Side-chain replacements in a nanobody against a bacterial MarR family protein

The target, a MarR family protein: MSMTKLAGAKPSTAKVAGEESRTVASANWTFMTNHTHVLLSLYRQPDQRLRDVAVAVGITERMVQRVVAELVEANYLMITKQGRCNRYTVNANLQLRHPLEKHHKIGELLDLLSLDPGDDQA

The starting nanobody, numbered sequentially along the chain: EVKLVESGGGLVQPGGSLRLSCAASGSISNFDDIGWYRQTPGKQRDLVADIMSFGVTFYGDSVKGRFTISRDNTKNTVYLQMNSLKPEDTAVYYCYGEDKSDEEYWGQGTQVTVSS

Folding the sequences together gives this model.
């Protein structure tokens, strides 16, 4: 979680300034989109609540809901009821959507990302 | 406290239609899921239909293609349109909801009887 730090510039005596009036924002981009992150979270834990997905991905629950709806509409994700709980299933054999990626399946990407040691949350 | 009240049940001949309504005393936008379960004597309650807050719907296998769930947020009401009814659809139908705090709400049930 470490990024460009303004503190690295000097011992800052500008306290509060860093909270609201100071932009501490770094170029906080990631290689994968929110769609990939939501899909990965549900791939790993198919029966979690969407509020938990929101925490894991770092976006609002409303944004998770929109992403899930888009994934379901595009048939990458199916939702079923298991008792009264929702369970999420990824359609792993579908191709990726971008022309640069279309020869690969979504399952290949998610499996690659799931093998990383950093999936020990829960 | 939110209350769910079903209406629209009754007796109908096979092949007929009924529309159930579930009125909520509070905003149905507070439910992550809301819908219908049904129960025959001696059996567990089975999913009939469910709709999520963002519009995704679910149906039990035996009712797909015949039943349609919908919601009207302005009336705080969820509807179940039941077409092509069969004797096997005879049951008590319960409105069910689960809010964002994981609290479960059940209505009192309405009887649907499909008999020739």
């Amino acid at each position: 979680m470490s990024m460009t730090k303004l503190a690295g510039a000097k011992p800052s005596t500008a306290k509060v300034a860093g909270e609201e009036s100071r932009t501490v924002a770094s170029a906080n981009w990631t290689f994968m989109t929110n769609h990939t992150h939501v899909l990965l979270s549900l791939y790993r834990q198919p029966d979690q609540r969407l509020r938990d997905v929101a925490v894991a991905v770092g976006i609002t629950e409303r944004m998770v809901q929109r992403v899930v709806a888009e994934l379901v509409e595009a048939n990458y994700l199916m939702i079923t009821k298991q008792g009264r709980c929702n369970r999420y299933t990824v359609n792993a054999n579908l191709q990726l959507r971008h022309p640069l990626e279309k020869h690969h399946k979504i399952g290949e990407l998610l499996d690659l990302l799931s093998l990383d040691p950093g999936d020990d949350q829960a | 406290e939110v209350k769910l009240v079903e209406s629209g049940g009754g007796l109908v001949q096979p092949g007929g239609s009924l529309r159930l309504s579930c009125a909520a005393s509070g905003s149905i936008s507070n439910f992550d899921d809301i819908g219908w379960y049904r129960q025959t004597p001696g059996k567990q309650r089975d999913l009939v239909a469910d709709i999520m807050s963002f519009g995704v719907t679910f149906y039990g296998d035996s009712v797909k293609g015949r039943f349609t769930i919908s919601r009207d947020n302005t009336k705080n009401t969820v509807y179940l349109q039941m077409n092509s009814l069969k004797p096997e659809d005879t049951a008590v139908y319960y409105c069910y909801g689960e809010d964002k705090s994981d609290e479960e709400y059940w209505g009192q049930g309405t009887q649907v009887t499909v008999s020739s």

All structures and effects on binding are estimates from structure prediction, presumably reasonable but never measured.

(1) Relative to the starting nanobody, the initial reference, p.Phe54Tyr in CDR2 is predicted to destabilize the complex severely. Phe54 rests against Leu50, Gln65, Val68 and Ala69, a largely nonpolar patch on the target's helices, whereas the tyrosine variant has no reliable placement. The added hydroxyl may be too bulky for this site, or too costly to strip of water.

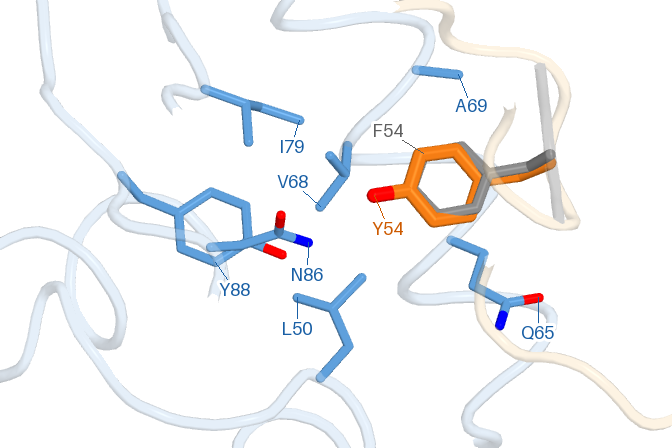
Replacement p.Phe54Tyr near target Leu50, Gln65, Val68 and Ala69, with the old side chain in gray, the new one in orange and target residues in blue. The close-ups each come from a single predicted structure, whose polar contacts are dashed; a bond that most other predictions lack is treated as absent in the text.

(2) Combining p.Met52Phe and p.Phe54Arg in CDR2 is predicted to destabilize the complex greatly. Met52 ordinarily lies against target Ile79 and Asn86, but no dependable binding mode emerges here. A rigid ring may fit poorly in place of flexible methionine, and arginine brings charge to the nonpolar patch; their effects cannot be separated.

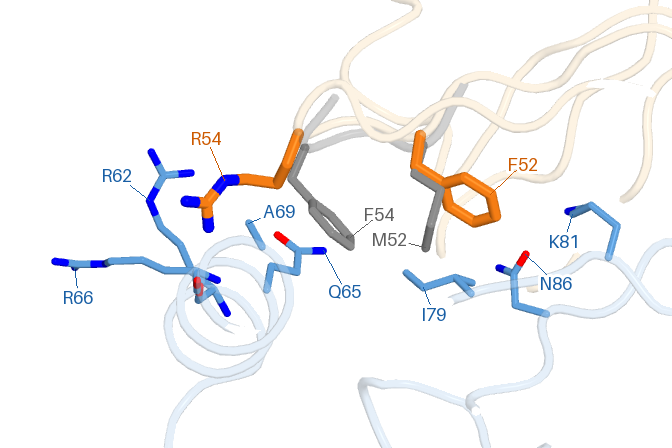
Replacements p.Met52Phe and p.Phe54Arg, overlaid on the reference pose, near target Gln65, Ala69, Ile79 and Asn86.

(3) For p.Phe54Lys alone, the prediction is a large destabilization. The ring's packing against the target helices gives way to an uncertain arrangement. Lysine has a long hydrocarbon stem but a charged tip, and together with the tyrosine result this suggests that the patch disfavors polar end groups.

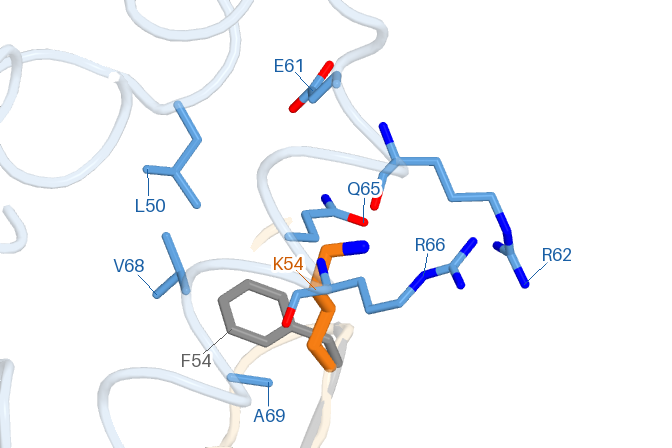
Replacement p.Phe54Lys, overlaid on the reference pose, near target Leu50, Gln65, Val68 and Ala69.

(4) The variant carrying p.Asp33Leu in CDR1 and p.Phe58Trp in CDR2 is predicted to destabilize the complex. In the reference, Asp33 forms a salt bridge with target Lys81 and a hydrogen bond with Asn86, while Phe58 covers the target strand at Ile79, Thr80 and Lys81. The variant cannot be placed with confidence. Leucine offers no polar partner and tryptophan needs more room, so either could be responsible.

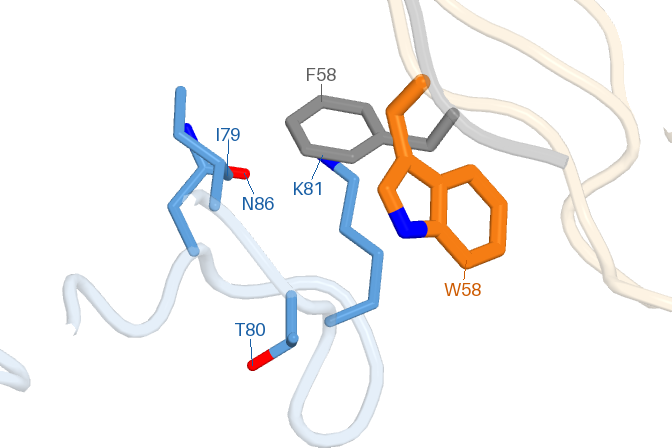
Replacement p.Phe58Trp beside target Ile79, Thr80, Lys81 and Asn86.

(5) Two charge reversals, p.Asp32Arg in CDR1 and p.Glu98Lys in CDR3, leave predicted stability about unchanged. Asp32 pairs with target Arg49 and Arg51 but sits near the like-charged Glu61; Arg32 instead pairs with Glu61 and touches Leu50. Position 98 trades a salt bridge to target Arg49 for a hydrogen bond to the Arg84 backbone. The nanobody's Asp102 also loses its salt bridges to Arg49 and Arg51. Gains and losses appear to cancel, and the reference is kept.

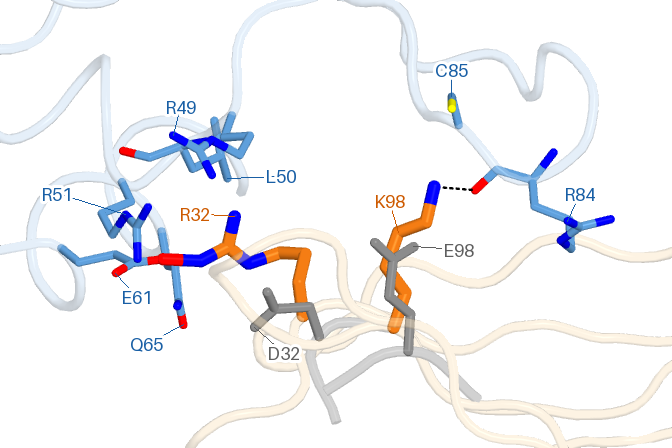
Replacements p.Asp32Arg and p.Glu98Lys among target Arg49, Leu50, Arg51, Glu61 and Arg84.

(6) Together, p.Asp32Glu and the CDR3 replacement p.Lys100Arg are predicted to stabilize the complex, and this variant becomes the reference. The longer Glu32 packs against target Leu50 and hydrogen-bonds to its backbone, although it remains near Glu61. Arg100 keeps the lysine's backbone hydrogen bond to target Arg51 and adds a salt bridge to Glu61. Both replacements preserve charge while altering reach, and either could account for the gain.

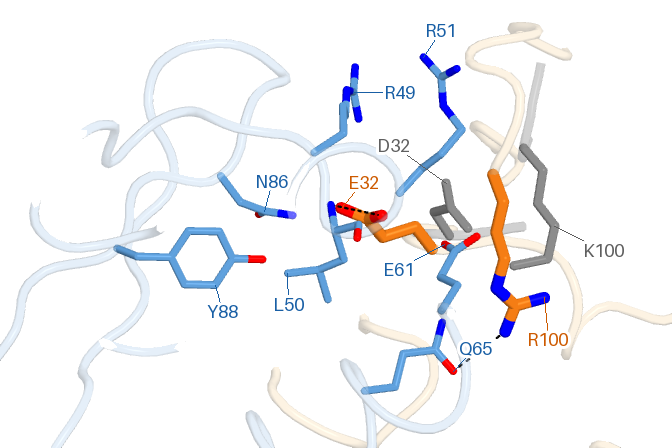
Replacements p.Asp32Glu and p.Lys100Arg near target Leu50, Arg51 and Glu61.

(7) With p.Phe54Met and the CDR3 replacement p.Asp102Trp, the complex is predicted to be stabilized, and both are carried forward. Met54 retains the packing on target Gln65, Val68 and Ala69, though not on Leu50 or Ile79, consistent with a site that accepts a flexible nonpolar chain. Trp102 gives up the aspartate's salt bridges to target Arg49 and Arg51 and lies along the loop of Asp47, Gln48 and Arg49. Its broad ring may suit this surface better than a small charge, but the pair does not show which replacement helps.

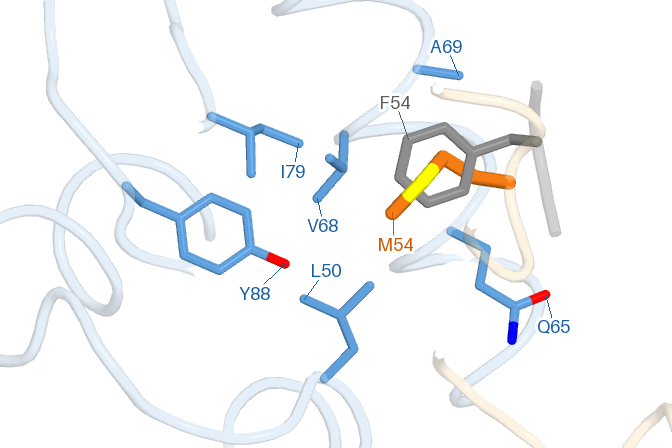
Replacement p.Phe54Met near target Leu50, Gln65, Val68 and Ala69.

(8) Introduced alone, p.Glu98Lys is predicted to stabilize the complex and joins the reference. By this stage Glu98 has lost its salt bridge and only grazes target Arg49 and Arg84, so there is little to give up. Lys98 donates a hydrogen bond to the Arg84 backbone, a plausible source of the gain. Elsewhere, the nanobody's Ser101 gains a backbone hydrogen bond to target Arg49, while its Glu32 loses contact with Arg49 and is no longer close to Glu61.

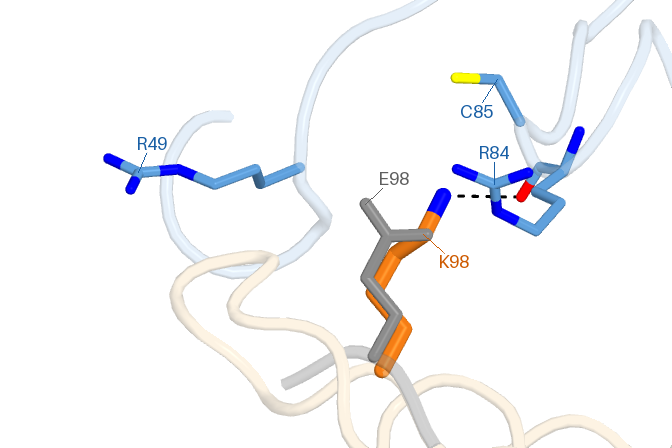
Replacement p.Glu98Lys with target Arg49, Arg84 and Cys85.

(9) A marked destabilization is predicted for p.Asp33Pro with p.Tyr96Leu in CDR3. No trustworthy geometry is obtained. Proline cannot reproduce the aspartate's bonds to target Lys81 and Asn86 and may distort CDR1, while leucine lacks the flat ring that Tyr96 sets against target Arg84. Both losses may contribute.

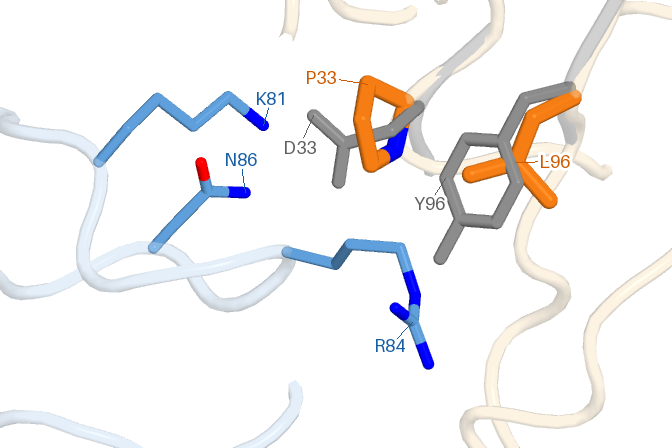
Replacements p.Asp33Pro and p.Tyr96Leu, overlaid on the reference pose, near target Lys81, Arg84 and Asn86.

(10) Pairing p.Asp33Ser with p.Phe58Met is predicted to destabilize the complex strongly. The variant's position on the target is uncertain. Serine can hydrogen-bond but lacks the charge to pair with target Lys81, and methionine may cover the adjoining strand less well than a ring. Because both original residues touch Lys81, the replacements may weaken the same anchor.

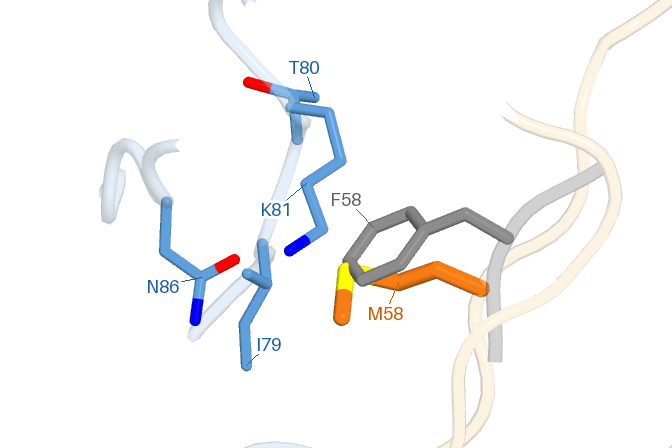
Replacement p.Phe58Met beside target Ile79, Thr80, Lys81 and Asn86.

(11) The combination of p.Arg100Ser and p.Trp102Asp is predicted to destabilize the complex. Ser100 makes a backbone hydrogen bond to target Arg49 but lacks the salt bridge to Glu61. The restored Asp102 touches only Arg49, without regaining its earlier salt bridges or covering Asp47 and Gln48. Loss of either the ion pair or the tryptophan's surface could explain the result.

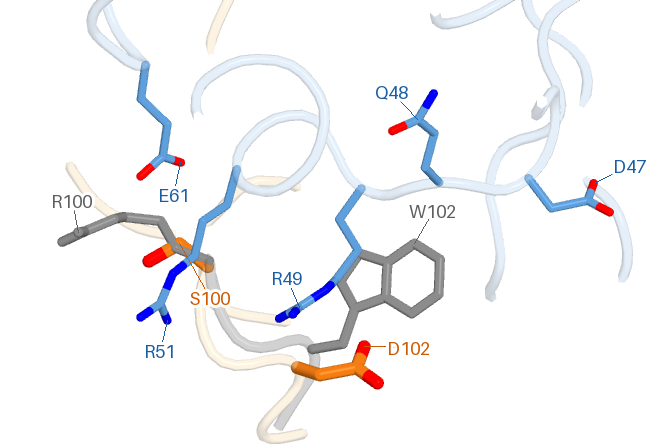
Replacements p.Arg100Ser and p.Trp102Asp near target Asp47, Gln48, Arg49, Arg51 and Glu61.

(12) When p.Met52Ser accompanies p.Arg100Tyr, the predicted destabilization is large. The nanobody finds no well-defined position. Serine is probably too small to fill the space that Met52 occupies against target Ile79 and Asn86, and tyrosine puts a neutral ring where Arg100 pairs with target Glu61. The individual costs are unresolved.

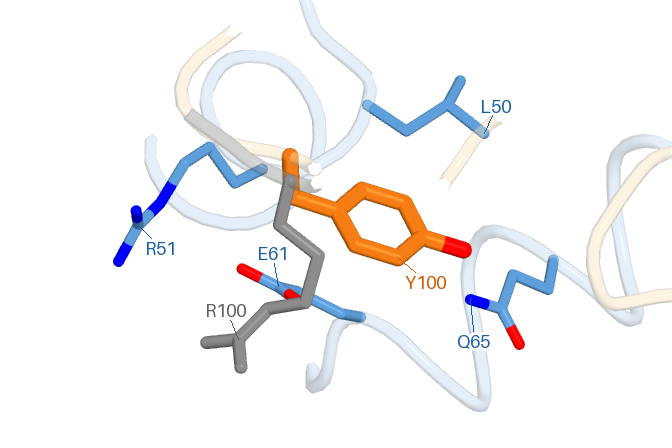
Replacement p.Arg100Tyr, overlaid on the reference pose, near target Leu50, Arg51, Glu61 and Gln65.

(13) The pair p.Asp33Glu and p.Glu104Ala, the latter in CDR3, is predicted to destabilize the complex substantially. Again the binding mode is unresolved. Glutamate keeps the charge at position 33 but may be too long to engage target Lys81 and Asn86 together, while alanine cannot form the salt bridge that Glu104 makes with target Arg84. Retaining an acid at position 33 is thus not enough to protect this variant.

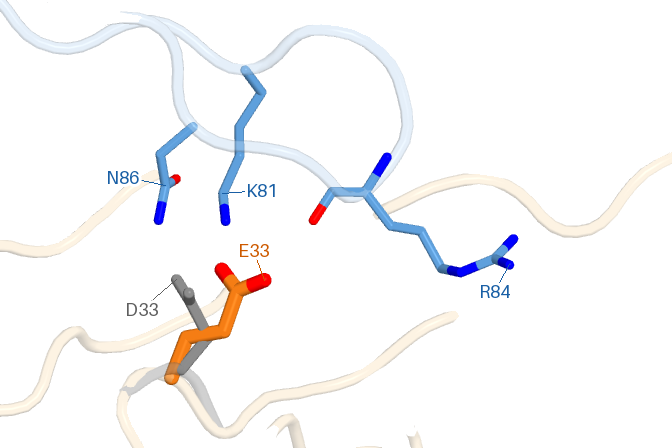
Replacement p.Asp33Glu, overlaid on the reference pose, near target Lys81, Arg84 and Asn86.

(14) On its own, p.Ser101Pro in CDR3 is predicted to destabilize the complex sharply. Ser101 hydrogen-bonds to target Arg51 and, through its backbone, to Arg49; Pro101 scarcely reaches either. Proline has no amide hydrogen and restricts the backbone, so it may impose an unsuitable shape on the loop as well as removing these bonds.

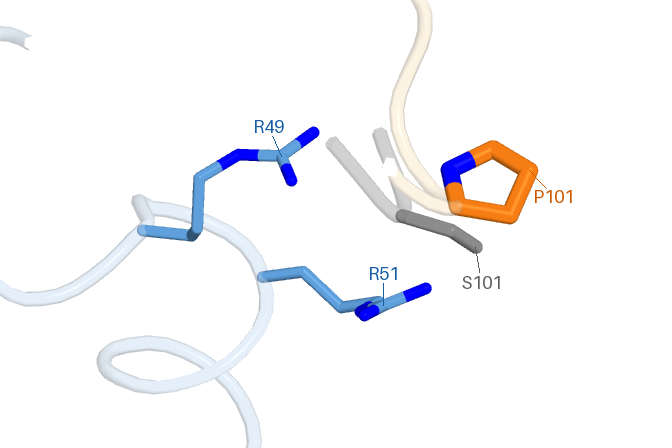
Replacement p.Ser101Pro with target Arg49 and Arg51.

(15) At the same position, p.Ser101Ile is predicted neither to stabilize nor to destabilize the complex appreciably, and serine is retained. Isoleucine also loses the hydrogen bonds, but it packs against target Arg51. Those bonds therefore seem replaceable, and the proline result more likely reflects backbone constraint or the absence of compensating contact.

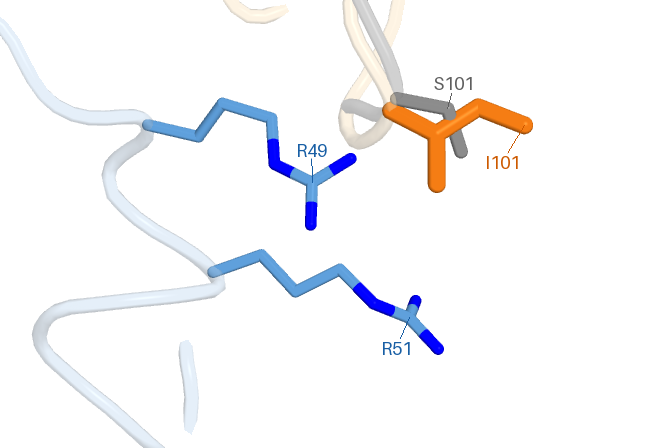
Replacement p.Ser101Ile with target Arg49 and Arg51.

(16) Tested singly, p.Arg100Ser has little predicted effect on stability, so the reference stands. Serine makes only marginal contact with the target, giving up the salt bridge to Glu61 but also removing a positive charge from beside Arg51. These effects may offset each other. The comparison points to the removal of the nanobody's Trp102 as the main cost in variant 11.

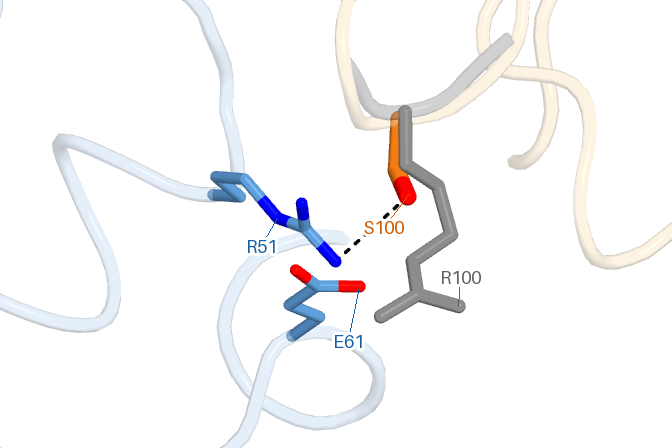
Replacement p.Arg100Ser with target Arg51 and Glu61.

(17) A variant with p.Asp33Ser and p.Phe58Glu is predicted to destabilize the complex heavily. It yields no credible pose. Although Glu58 could in principle supply a new acid near target Lys81, it is a poor substitute for a ring against nonpolar Ile79, and the salt bridge from Asp33 is gone. As in variants 4 and 10, the two positions cannot be judged separately.

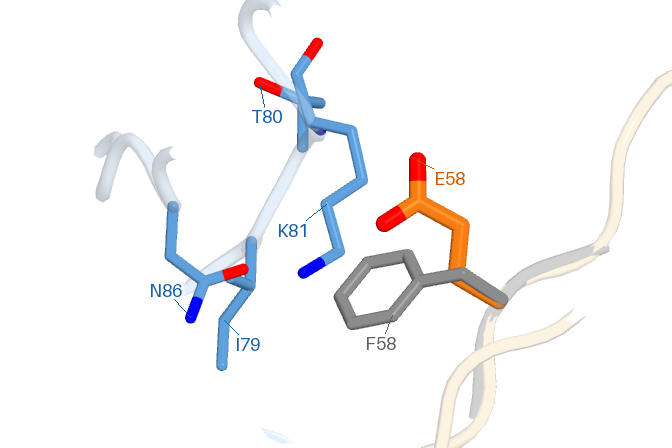
Replacement p.Phe58Glu, overlaid on the reference pose, beside target Ile79, Thr80, Lys81 and Asn86.

(18) Joining p.Tyr96Gly to p.Ser101Thr is predicted to destabilize the complex. Glycine makes no lasting contact where tyrosine lies against target Arg84. Thr101 keeps the backbone hydrogen bond to target Arg49 but loses the bond to Arg51, and the nanobody's Lys98 now lies near the like-charged target Lys81. Since position 101 tolerates isoleucine, the missing ring is the likelier cause.

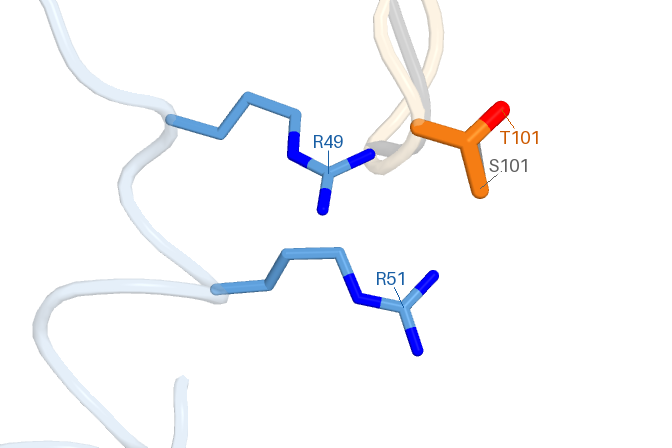
Replacement p.Ser101Thr with target Arg49 and Arg51.

(19) By itself, p.Tyr96Ser is predicted to destabilize the complex. Ser96 hydrogen-bonds to target Arg84, and the nanobody's Lys98 and Glu104 gain packing against that arginine, but Lys98 again approaches target Lys81. The new contacts apparently do not replace an aromatic face, which can engage both the hydrocarbon stem and the flat charged group of arginine.

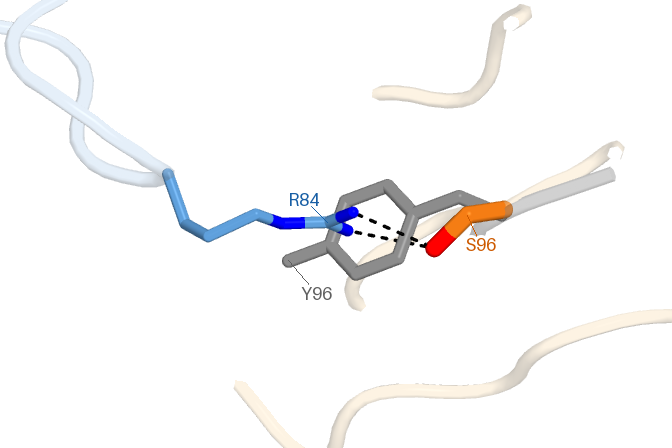
Replacement p.Tyr96Ser with target Arg84.

The best design overall is variant 8, which carries p.Asp32Glu, p.Phe54Met, p.Glu98Lys, p.Lys100Arg and p.Asp102Trp. It has a confidently modelled interface and is predicted to form a much more stable complex than the starting nanobody.

Its sequence is: EVKLVESGGGLVQPGGSLRLSCAASGSISNFEDIGWYRQTPGKQRDLVADIMSMGVTFYGDSVKGRFTISRDNTKNTVYLQMNSLKPEDTAVYYCYGKDRSWEEYWGQGTQVTVSS

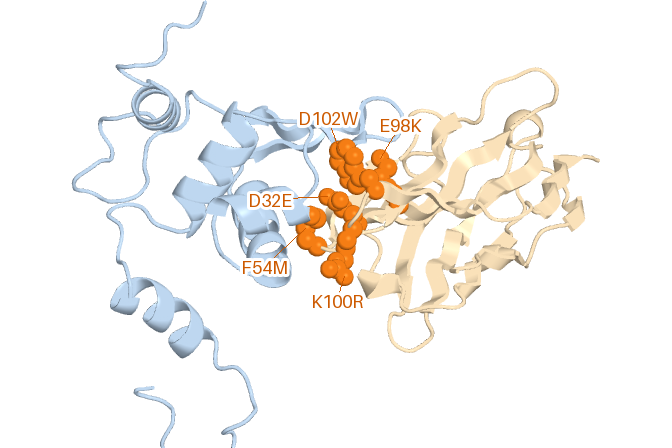
The final complex, with the target in pale blue, the nanobody in pale orange and side chains that differ from the start as orange spheres.

The predictions favor a nonpolar side chain, methionine or phenylalanine, at nanobody position 54 against target Gln65, Val68 and Ala69. Around target Arg84 they favor the aromatic Tyr96, with Lys98 bonding to the target backbone. Along the target loop from Asp47 to Arg49, they favor the broad ring of Trp102 over aspartate. These preferences have the most direct support.

At the target strands, the predictions favor keeping the nanobody's Asp33 and Asp50 paired with Lys81, and its Met52 and Phe58 packed on Ile79. Its Glu104 is likewise best left paired with target Arg84. This evidence is less specific, since Asp50 is never varied and the others change only in pairs. Nanobody Glu32 and Arg100 are favored together near target Leu50 and Glu61, although position 100 also accepts serine, and position 101 accepts serine or isoleucine.

The choices to avoid, according to the predictions, are tyrosine or a positive charge at position 54, a small residue at 96, proline at 101, and combinations that disturb the contacts around target Lys81.